# Designing a minibinder for a WG beta repeat protein

How does a small protein grip a surface that mixes aromatic rings, polar side chains and exposed backbone? Covering a ring is generally favorable, but a polar group taken out of water needs a new partner. That is the problem our 94-residue minibinder faces on the WG beta repeat domain-containing protein of Campylobacter lari.

Target: MKTTLLKLDKNLANKKIINCGVIKKDEMYYASFEEDSILFDINGNILKKIAGKIYHLNDDLYGFCCTKTKYGFIDKKGNLITKVKYDGINSFHDVLAGVELNGKWSFIDKQGNLVIEAKYDNALGFKDGLAEVKLGEKWGLINKNEEIVIEIEYDEILKLDTNLFLLKKGEELKLKNLNMI

Starting binder: SERRASGRLKEFEVRRNGRRLRVFVSERASPELQEILAELLLAADLSAGDGESRLFPFEDHVVVAFQIDRNRVILLVDGERAEVEADPDAPFPV

Computed backbone of the complex, before any changes:
Amino acid sequence: MKTTLLKLDKNLANKKIINCGVIKKDEMYYASFEEDSILFDINGNILKKIAGKIYHLNDDLYGFCCTKTKYGFIDKKGNLITKVKYDGINSFHDVLAGVELNGKWSFIDKQGNLVIEAKYDNALGFKDGLAEVKLGEKWGLINKNEEIVIEIEYDEILKLDTNLFLLKKGEELKLKNLNMI
Amino acid sequence: SERRASGRLKEFEVRRNGRRLRVFVSERASPELQEILAELLLAADLSAGDGESRLFPFEDHVVVAFQIDRNRVILLVDGERAEVEADPDAPFPV
């Protein structure tokens, strides 16, 4: 059993820890305070101090903000993948993540490059190469090349299985199997 | 990874468009959490996709929504945890 003290500077010593977690098991951890975060190792060494708050989303990628209203992504090493500019962000799945700017959703890759330009009023994450996207009040399905897989004309899309969807349009309910075209 | 509450929970209900949402928070949760959760659940689109997370602002709070499946979402409101369950026959809309 070993107890190790972290040598915090005075600016952090009186601040409340908002969240914390594991970045890389046995190597790197984080703690977020109100305005700053630290990355540290199991021996209590502060490896990096970052001006902003870290939020674990999914996988090995993290949300990051300097304010309560704008977000970006941070990698395992504490480096920004994007500038802190998005109004909302989704976790990465299938190497793309949805990001919101001014009420419109786009998709970026793990390097922060725009892959699908902002045009959607809402978007779910990519799963199995497909993402549910909304235009106006209607939902559809696109692939990673922004090709329409299910036309954006449905009130609801409900995924039952990898390639099997229930599609609701008014009083109509359709079962769509993408494997049986 | 699994995001489960530990310790004793208290439950309250929010109804949105006729659908019951059961909300579970720690008995030690702040008094303000229930009020914010009620407003959030009535106003926000919480769907991120099964197994996905979304980070967004709500009023003066930072929200993380981790969607377990069509019926269950874990919310962190400024780091305070809530579990939200929809009825099995009325899952969260997309």

Every structure and outcome here comes from computation, not experiment.

At the start, the binder's third strand forms backbone hydrogen bonds with target I89 and S91, while its fourth lies against target Y55. Each candidate carries swaps in the binder and is compared with the template, the best design so far.

## Candidate 1: R3H, D50E, E52D

Binder loop residues R3 and D50 graze target H56 and K127, respectively. Third-strand E52 hydrogen-bonds to target S91 and H93. Would these swaps make the binder better?

Result: Probably, yes; the prediction is far better, and this becomes the template. D52 keeps the old bonds, E50 gains a backbone hydrogen bond to target K127, and H3 has no stable partner. Binder D45, A48 and P93 now rest against target N122, N90 and W139, respectively. The loops may fit more closely, though no single swap can take the credit.

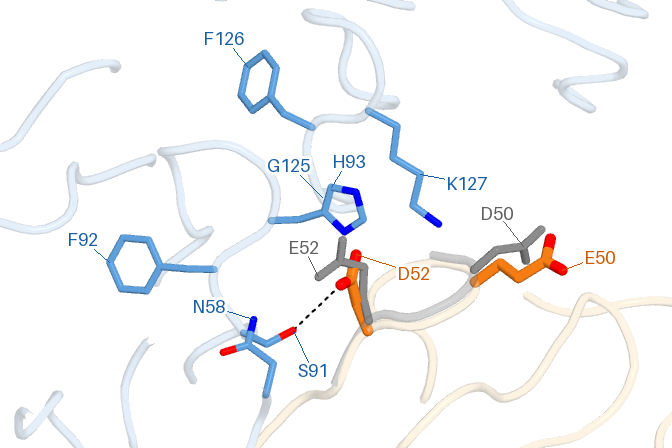
E52D and D50E near target S91, H93 and K127, with old side chains gray, new ones orange and target residues blue. In every panel, a dashed line is a polar contact in that particular model; the text goes by what most predictions agree on, which may be fewer bonds.

## Candidate 2: E2Y, E50K, D52Q

Binder E2, in a loop, hydrogen-bonds to target H56, E50 to target K127, and D52 to target S91 and H93. Should we expect the target to be bound less tightly after these swaps?

Result: Yes, far less tightly, by prediction. Y2 loses steady contact, K50 only brushes target K127, and Q52 redirects its hydrogen bonds to the backbone of target G125 and F126. Removing negative charge near that lysine may contribute.

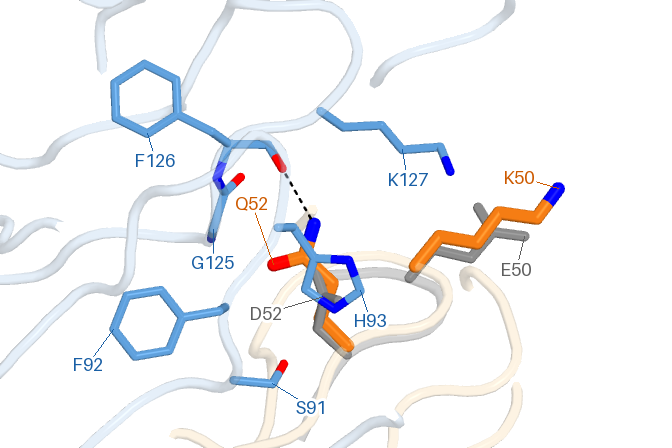
D52Q and E50K near target H93, G125, F126 and K127.

## Candidate 3: R70H

Binder R70 sits in a loop, just reaching target K159 and L160. Is predicted binding preserved in the R70H variant?

Result: No, it is predicted to fall sharply. H70 settles against target L158, but binder D45 loses its packing on target N122, and binder A48 its contacts with target N90 and G125. The new contact may come at another loop's expense.

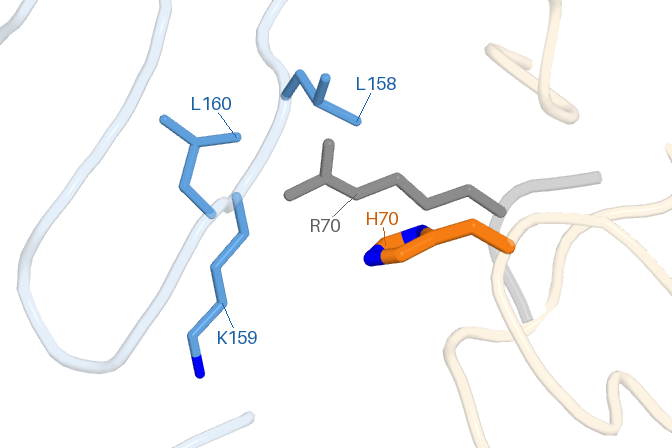
R70H beside target L158, K159 and L160.

## Candidate 4: E27K, L55I, P57K

On the binder's third strand, L55 nestles among target Y55, G63, Y71 and I89, and P57 rests on target T69 and Y71. Loop residue E27 has no lasting contact. Would these swaps improve the binder?

Result: Probably not; it looks far worse, and the binder cannot be placed reliably. Disturbed packing against the tyrosines is plausible, but the swaps' effects cannot be separated.

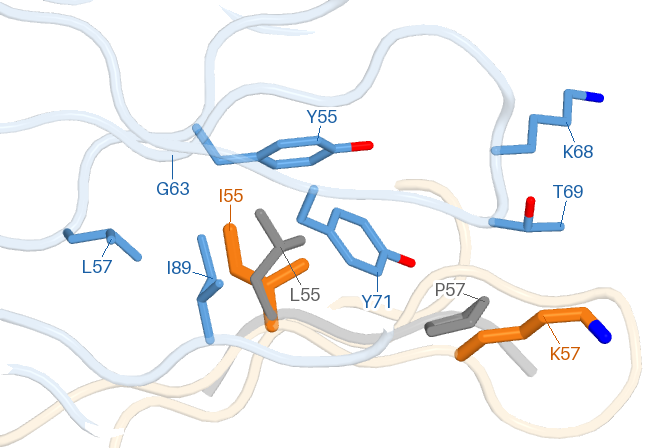
L55I and P57K with target Y55, T69, Y71 and I89.

## Candidate 5: F56I

Binder F56, also on the third strand, only skims target Y71, D87 and G88. Will the modelled grip loosen after F56I?

Result: Yes, the predicted grip is much looser, with no dependable bound arrangement. Such light contacts do not explain the loss; perhaps phenylalanine supports the strand's shape.

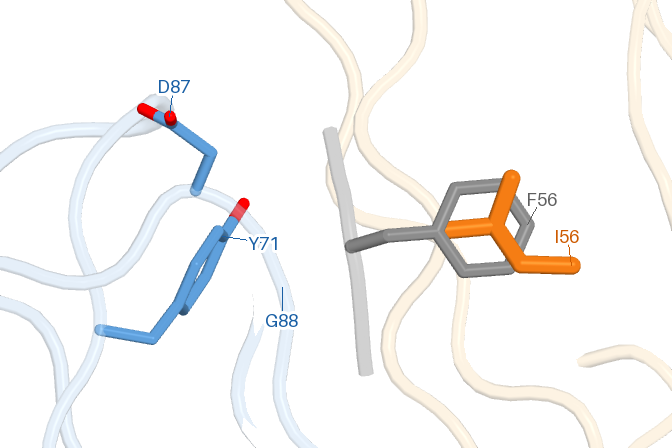
F56I laid onto the template's pose, near target Y71, D87 and G88.

## Candidate 6: R70W

This swap puts a large aromatic group where binder R70 brushes target K159 and L160. Is computed binding preserved?

Result: No, it is greatly reduced in the prediction, and the binder's position is uncertain. Histidine and tryptophan both fare badly, suggesting that arginine's flexibility or charge matters here.

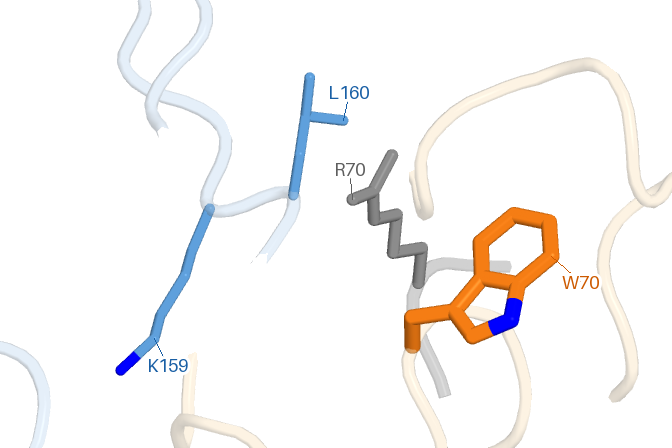
R70W with target K159 and L160.

## Candidate 7: E50D

Binder E50 makes a backbone hydrogen bond to target K127. Would returning to the shorter aspartate make the binder better?

Result: Probably not; it looks worse. D50 merely grazes the lysine, and binder P93 stops packing against target W139. Since the charge is unchanged, glutamate's length or backbone preferences probably help seat the loop.

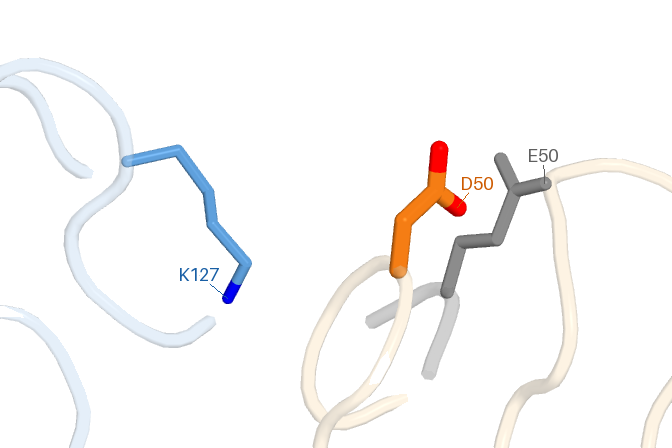
E50D beside target K127.

## Candidate 8: D52P

Binder D52 hydrogen-bonds to target S91 and H93 and leans on that histidine. Do we expect the target to be held less tightly after D52P?

Result: Yes, far less tightly in the model, which finds no convincing complex. Proline lacks both the carboxylate and a backbone NH, so it probably sacrifices those bonds and distorts the strand.

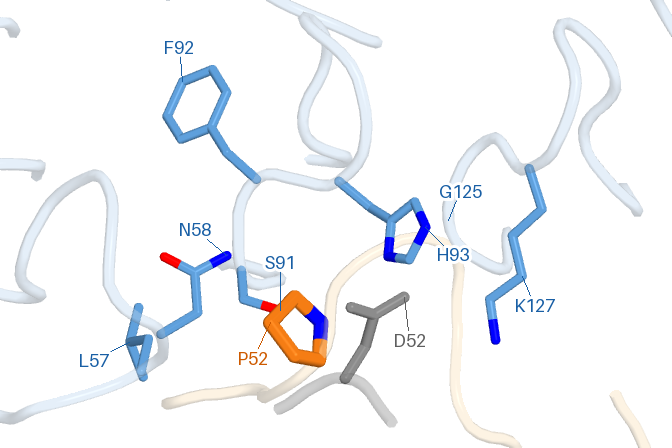
D52P overlaid on the template's pose, near target S91, H93 and K127.

## Candidate 9: E50R, F56Y, V62A

Binder E50 bonds to target K127, F56 skims target Y71, and fourth-strand V62 fits against target Y55, K68 and Y71. Does predicted binding survive these swaps intact?

Result: No, it is computed to drop steeply, leaving no trustworthy placement. Positive charge near the lysine, an added hydroxyl or reduced cover for the tyrosines could each contribute.

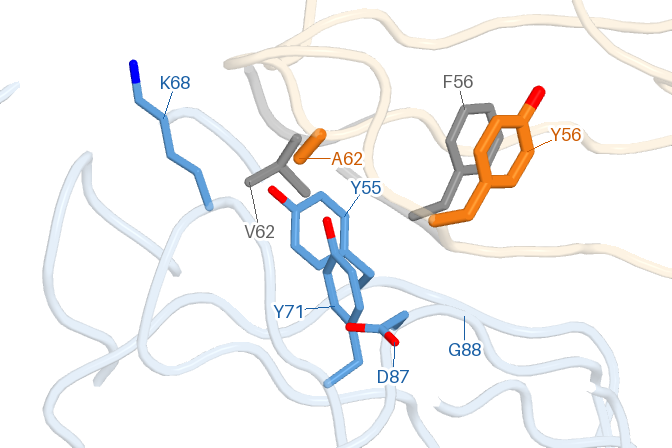
V62A and F56Y with target Y55, K68, Y71 and D87.

## Candidate 10: F66E

Binder F66 lies on the fourth strand without any persistent target contact. Would a glutamate there make the binder better?

Result: Probably, yes; the prediction improves, and F66E joins the template. E66 has no persistent contact either, and binder S53 loses its hydrogen bond to the backbone of target L57. The contacts do not explain the gain, which might reflect overall charge or the binder's own fold.

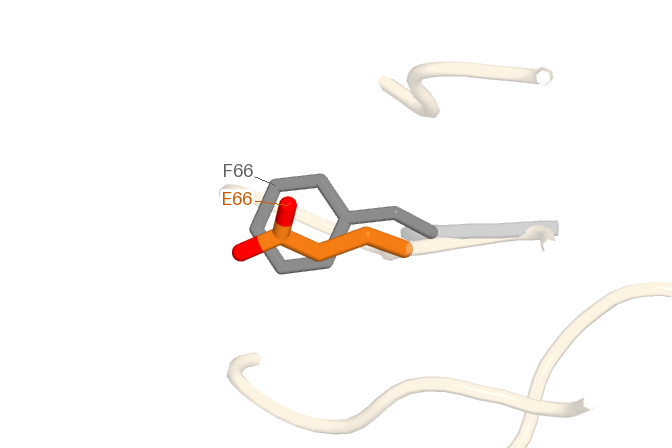
F66E, with no target residue close enough to draw.

## Candidate 11: R54N, L55W, P91F

Binder R54, on the third strand, lies against target W105 and hydrogen-bonds to target N90, N122 and the A123 backbone. Binder L55 meets target Y55 and Y71, and loop residue P91 meets target L158. Will predicted binding be weaker after these swaps?

Result: Yes, it is expected to be far weaker, and no reliable complex emerges. Asparagine is probably too short for arginine's partners, and tryptophan may crowd the tyrosines, though neither is tested alone.

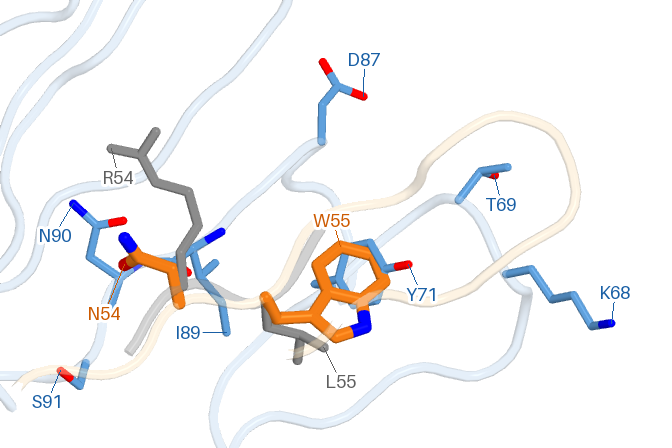
L55W and R54N laid onto the template's pose, near target Y71, I89 and N90.

## Candidate 12: G49Y

Binder G49 sits in a loop, lightly touching target L124 and K127. Is modelled binding preserved in the G49Y variant?

Result: No, the model has it greatly reduced. Y49 contacts target L124, G125, K127 and K159 and hydrogen-bonds to target E132. Despite further gains elsewhere, the backbone bonds from binder A48 and E50 to target G125 and K127 disappear. Accommodating the ring seemingly displaces the loop, so new contacts need not mean a better design.

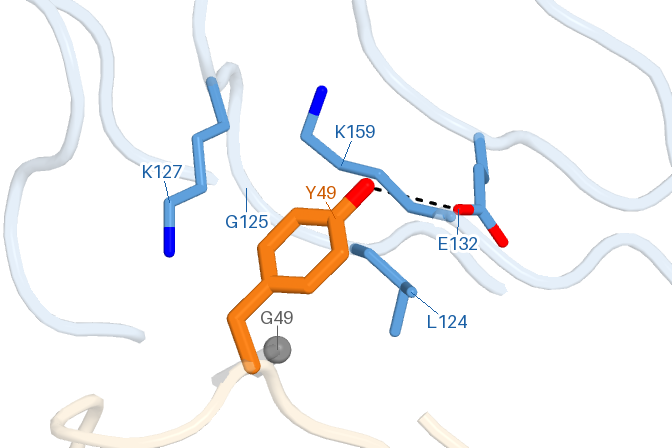
G49Y among target L124, G125, K127, E132 and K159.

## Candidate 13: A48K, P57R, D60E

Binder A48 touches target N90 and pairs with the backbone of target G125. Binder P57 covers target T69 and Y71, and loop residue D60 makes a backbone bond to target K68. Would these swaps give a better binder?

Result: Probably not; it looks much worse, with the binding arrangement unresolved. Long, charged side chains may fit poorly where compact ones sit, but the blame cannot be divided.

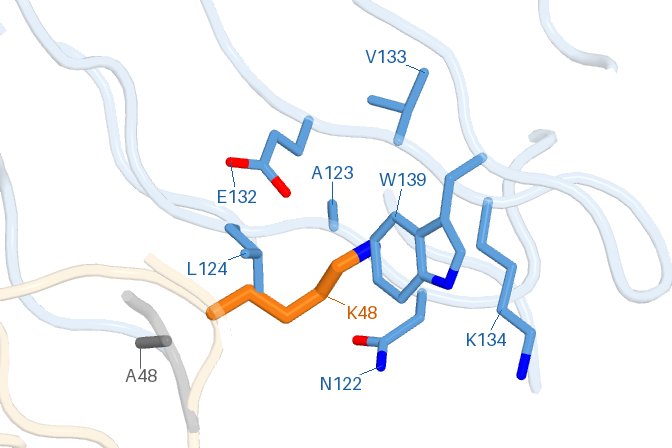
A48K overlaid on the template's pose, near target N122, L124 and W139.

## Candidate 14: D45E, F56L, V94E

Binder loop residues D45 and V94 lean on target N122 and W139, respectively, while F56 skims target Y71, D87 and G88. Will the computed hold on the target weaken after these swaps?

Result: Yes, it is predicted to weaken greatly, and the binder has no clear placement. Charge beside the tryptophan may hurt, as may losing F56, which is also costly with isoleucine.

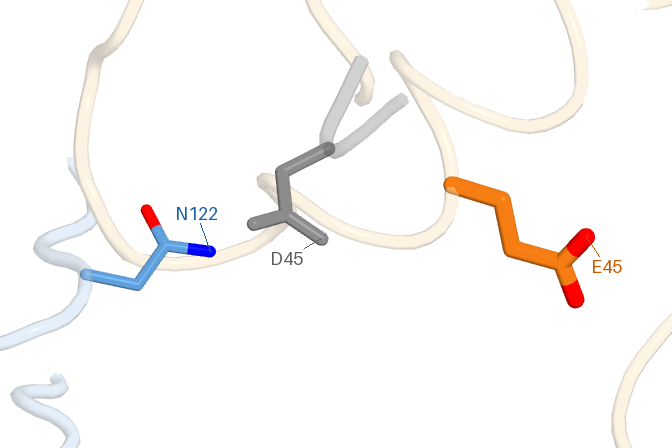
D45E laid onto the template's pose, beside target N122.

## Candidate 15: R19L, L55I, V62E

Binder R19, on the second strand, forms a salt bridge with target E156. Binder L55 and V62 both press against target Y55 and Y71. Is binding expected to be preserved?

Result: No, predicted binding is reduced. L19 loses the bridge, and E62 trades packing for a salt bridge with target K53 and a hydrogen bond to target Y55. I55 keeps its backbone bond and most of its packing, so the cost may lie mainly with the other swaps.

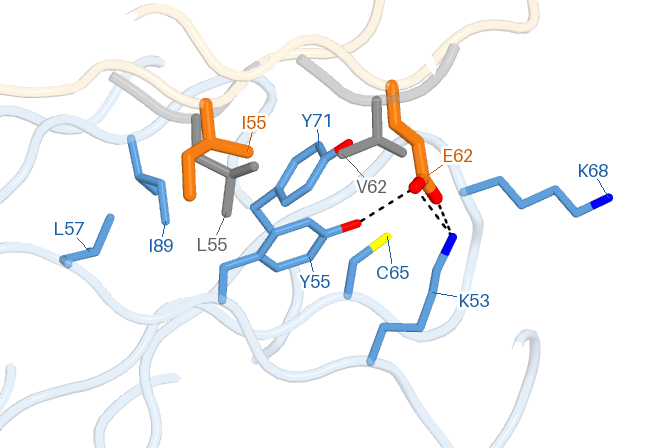
L55I and V62E near target K53, Y55, Y71 and I89.

## Candidate 16: R54V

Binder R54 reaches target N90, W105, N122 and A123. Should we expect looser binding with valine as the only change?

Result: Yes, far looser by prediction, with no credible bound structure. Valine suits strands, so the likely cause is the loss of arginine's reach and hydrogen bond donors.

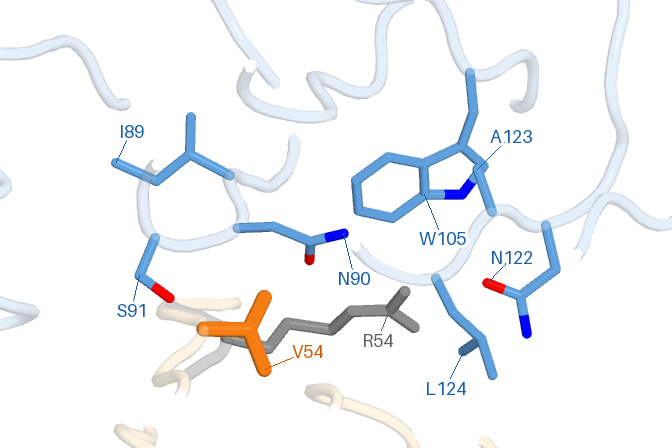
R54V overlaid on the template's pose, near target N90, W105, N122 and A123.

## Candidate 17: G49M, R54M, L55I

Binder G49 brushes target L124 and K127, R54 bonds around target N90, and L55 meets the target's tyrosines. Is predicted binding maintained through these swaps?

Result: No, computed binding is much reduced, and the complex is poorly defined. Methionine is long but cannot donate arginine's hydrogen bonds. That fits the other replacements of R54, though the accompanying swaps may also contribute.

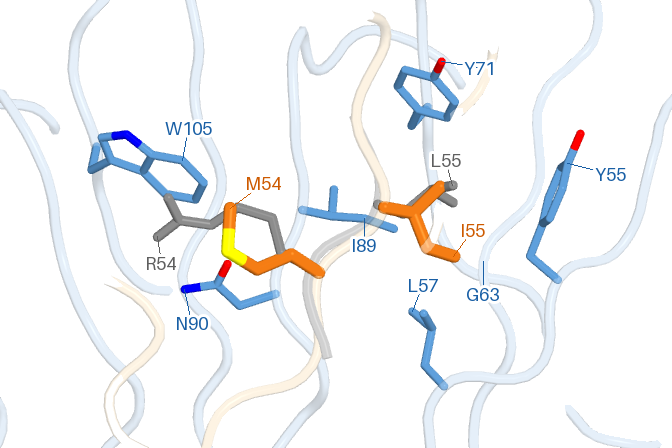
L55I and R54M laid onto the template's pose, near target Y55, Y71, N90 and W105.

## Candidate 18: A48E

Binder A48 sits against target N90, its backbone bonded to target G125. Would A48E make the binder better?

Result: Probably not; it looks far worse, and no bound position can be trusted. Lysine here also belongs to a poor candidate, so size or burial of either charge seems a likelier problem than the charge's sign.

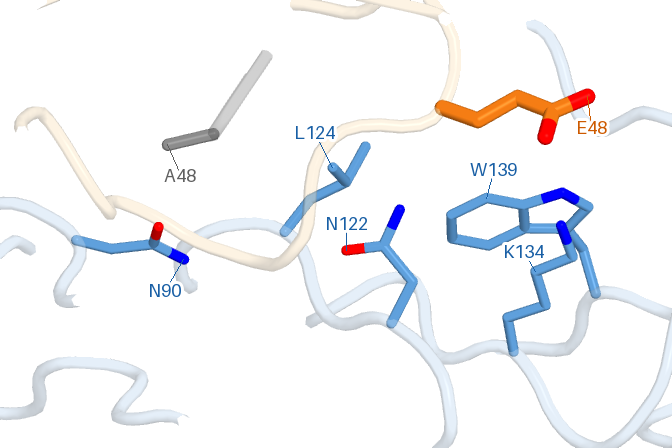
A48E overlaid on the template's pose, near target N90, N122 and L124.

## What this target wants

The best design is candidate 10, carrying R3H, D50E, E52D and F66E. It is predicted to be far better than the start, with a confidently modelled interface.

Final binder: SEHRASGRLKEFEVRRNGRRLRVFVSERASPELQEILAELLLAADLSAGEGDSRLFPFEDHVVVAEQIDRNRVILLVDGERAEVEADPDAPFPV

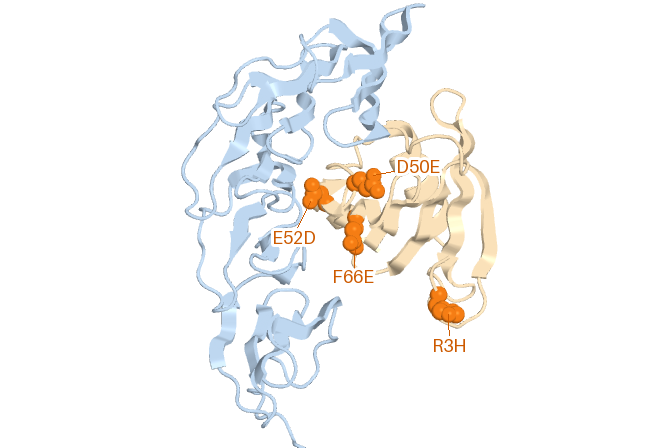
The final complex, with the target pale blue, the binder pale orange and side chains that differ from the start as orange spheres.

The predictions favor a binder strand paired with the backbone of target I89 and S91. Along it, they favor aspartate at 52, hydrogen-bonded to target S91 and H93 and salt-bridged to target K127, and arginine at 54, reaching target N90, W105, N122 and A123. Compact nonpolar side chains at binder L55, P57, V62 and V64 cover the patch around target Y55 and Y71, although the evidence there comes from contacts and combined swaps.

In the preceding binder loop, they favor small A48 and G49 followed by glutamate at 50, which keeps the backbone bonds to target G125 and K127. At the edges, binder R19 pairs with target E156, while binder P91 and V94 cover target L158 and W139. Binder F56, E66 and R70 are also preferred, despite little or no direct contact.

The predictions argue against bulk in that loop, proline at 52, replacing arginine at 54, and rings at 70. Above all, they discourage gaining side-chain contacts at the price of the loop's backbone hydrogen bonds.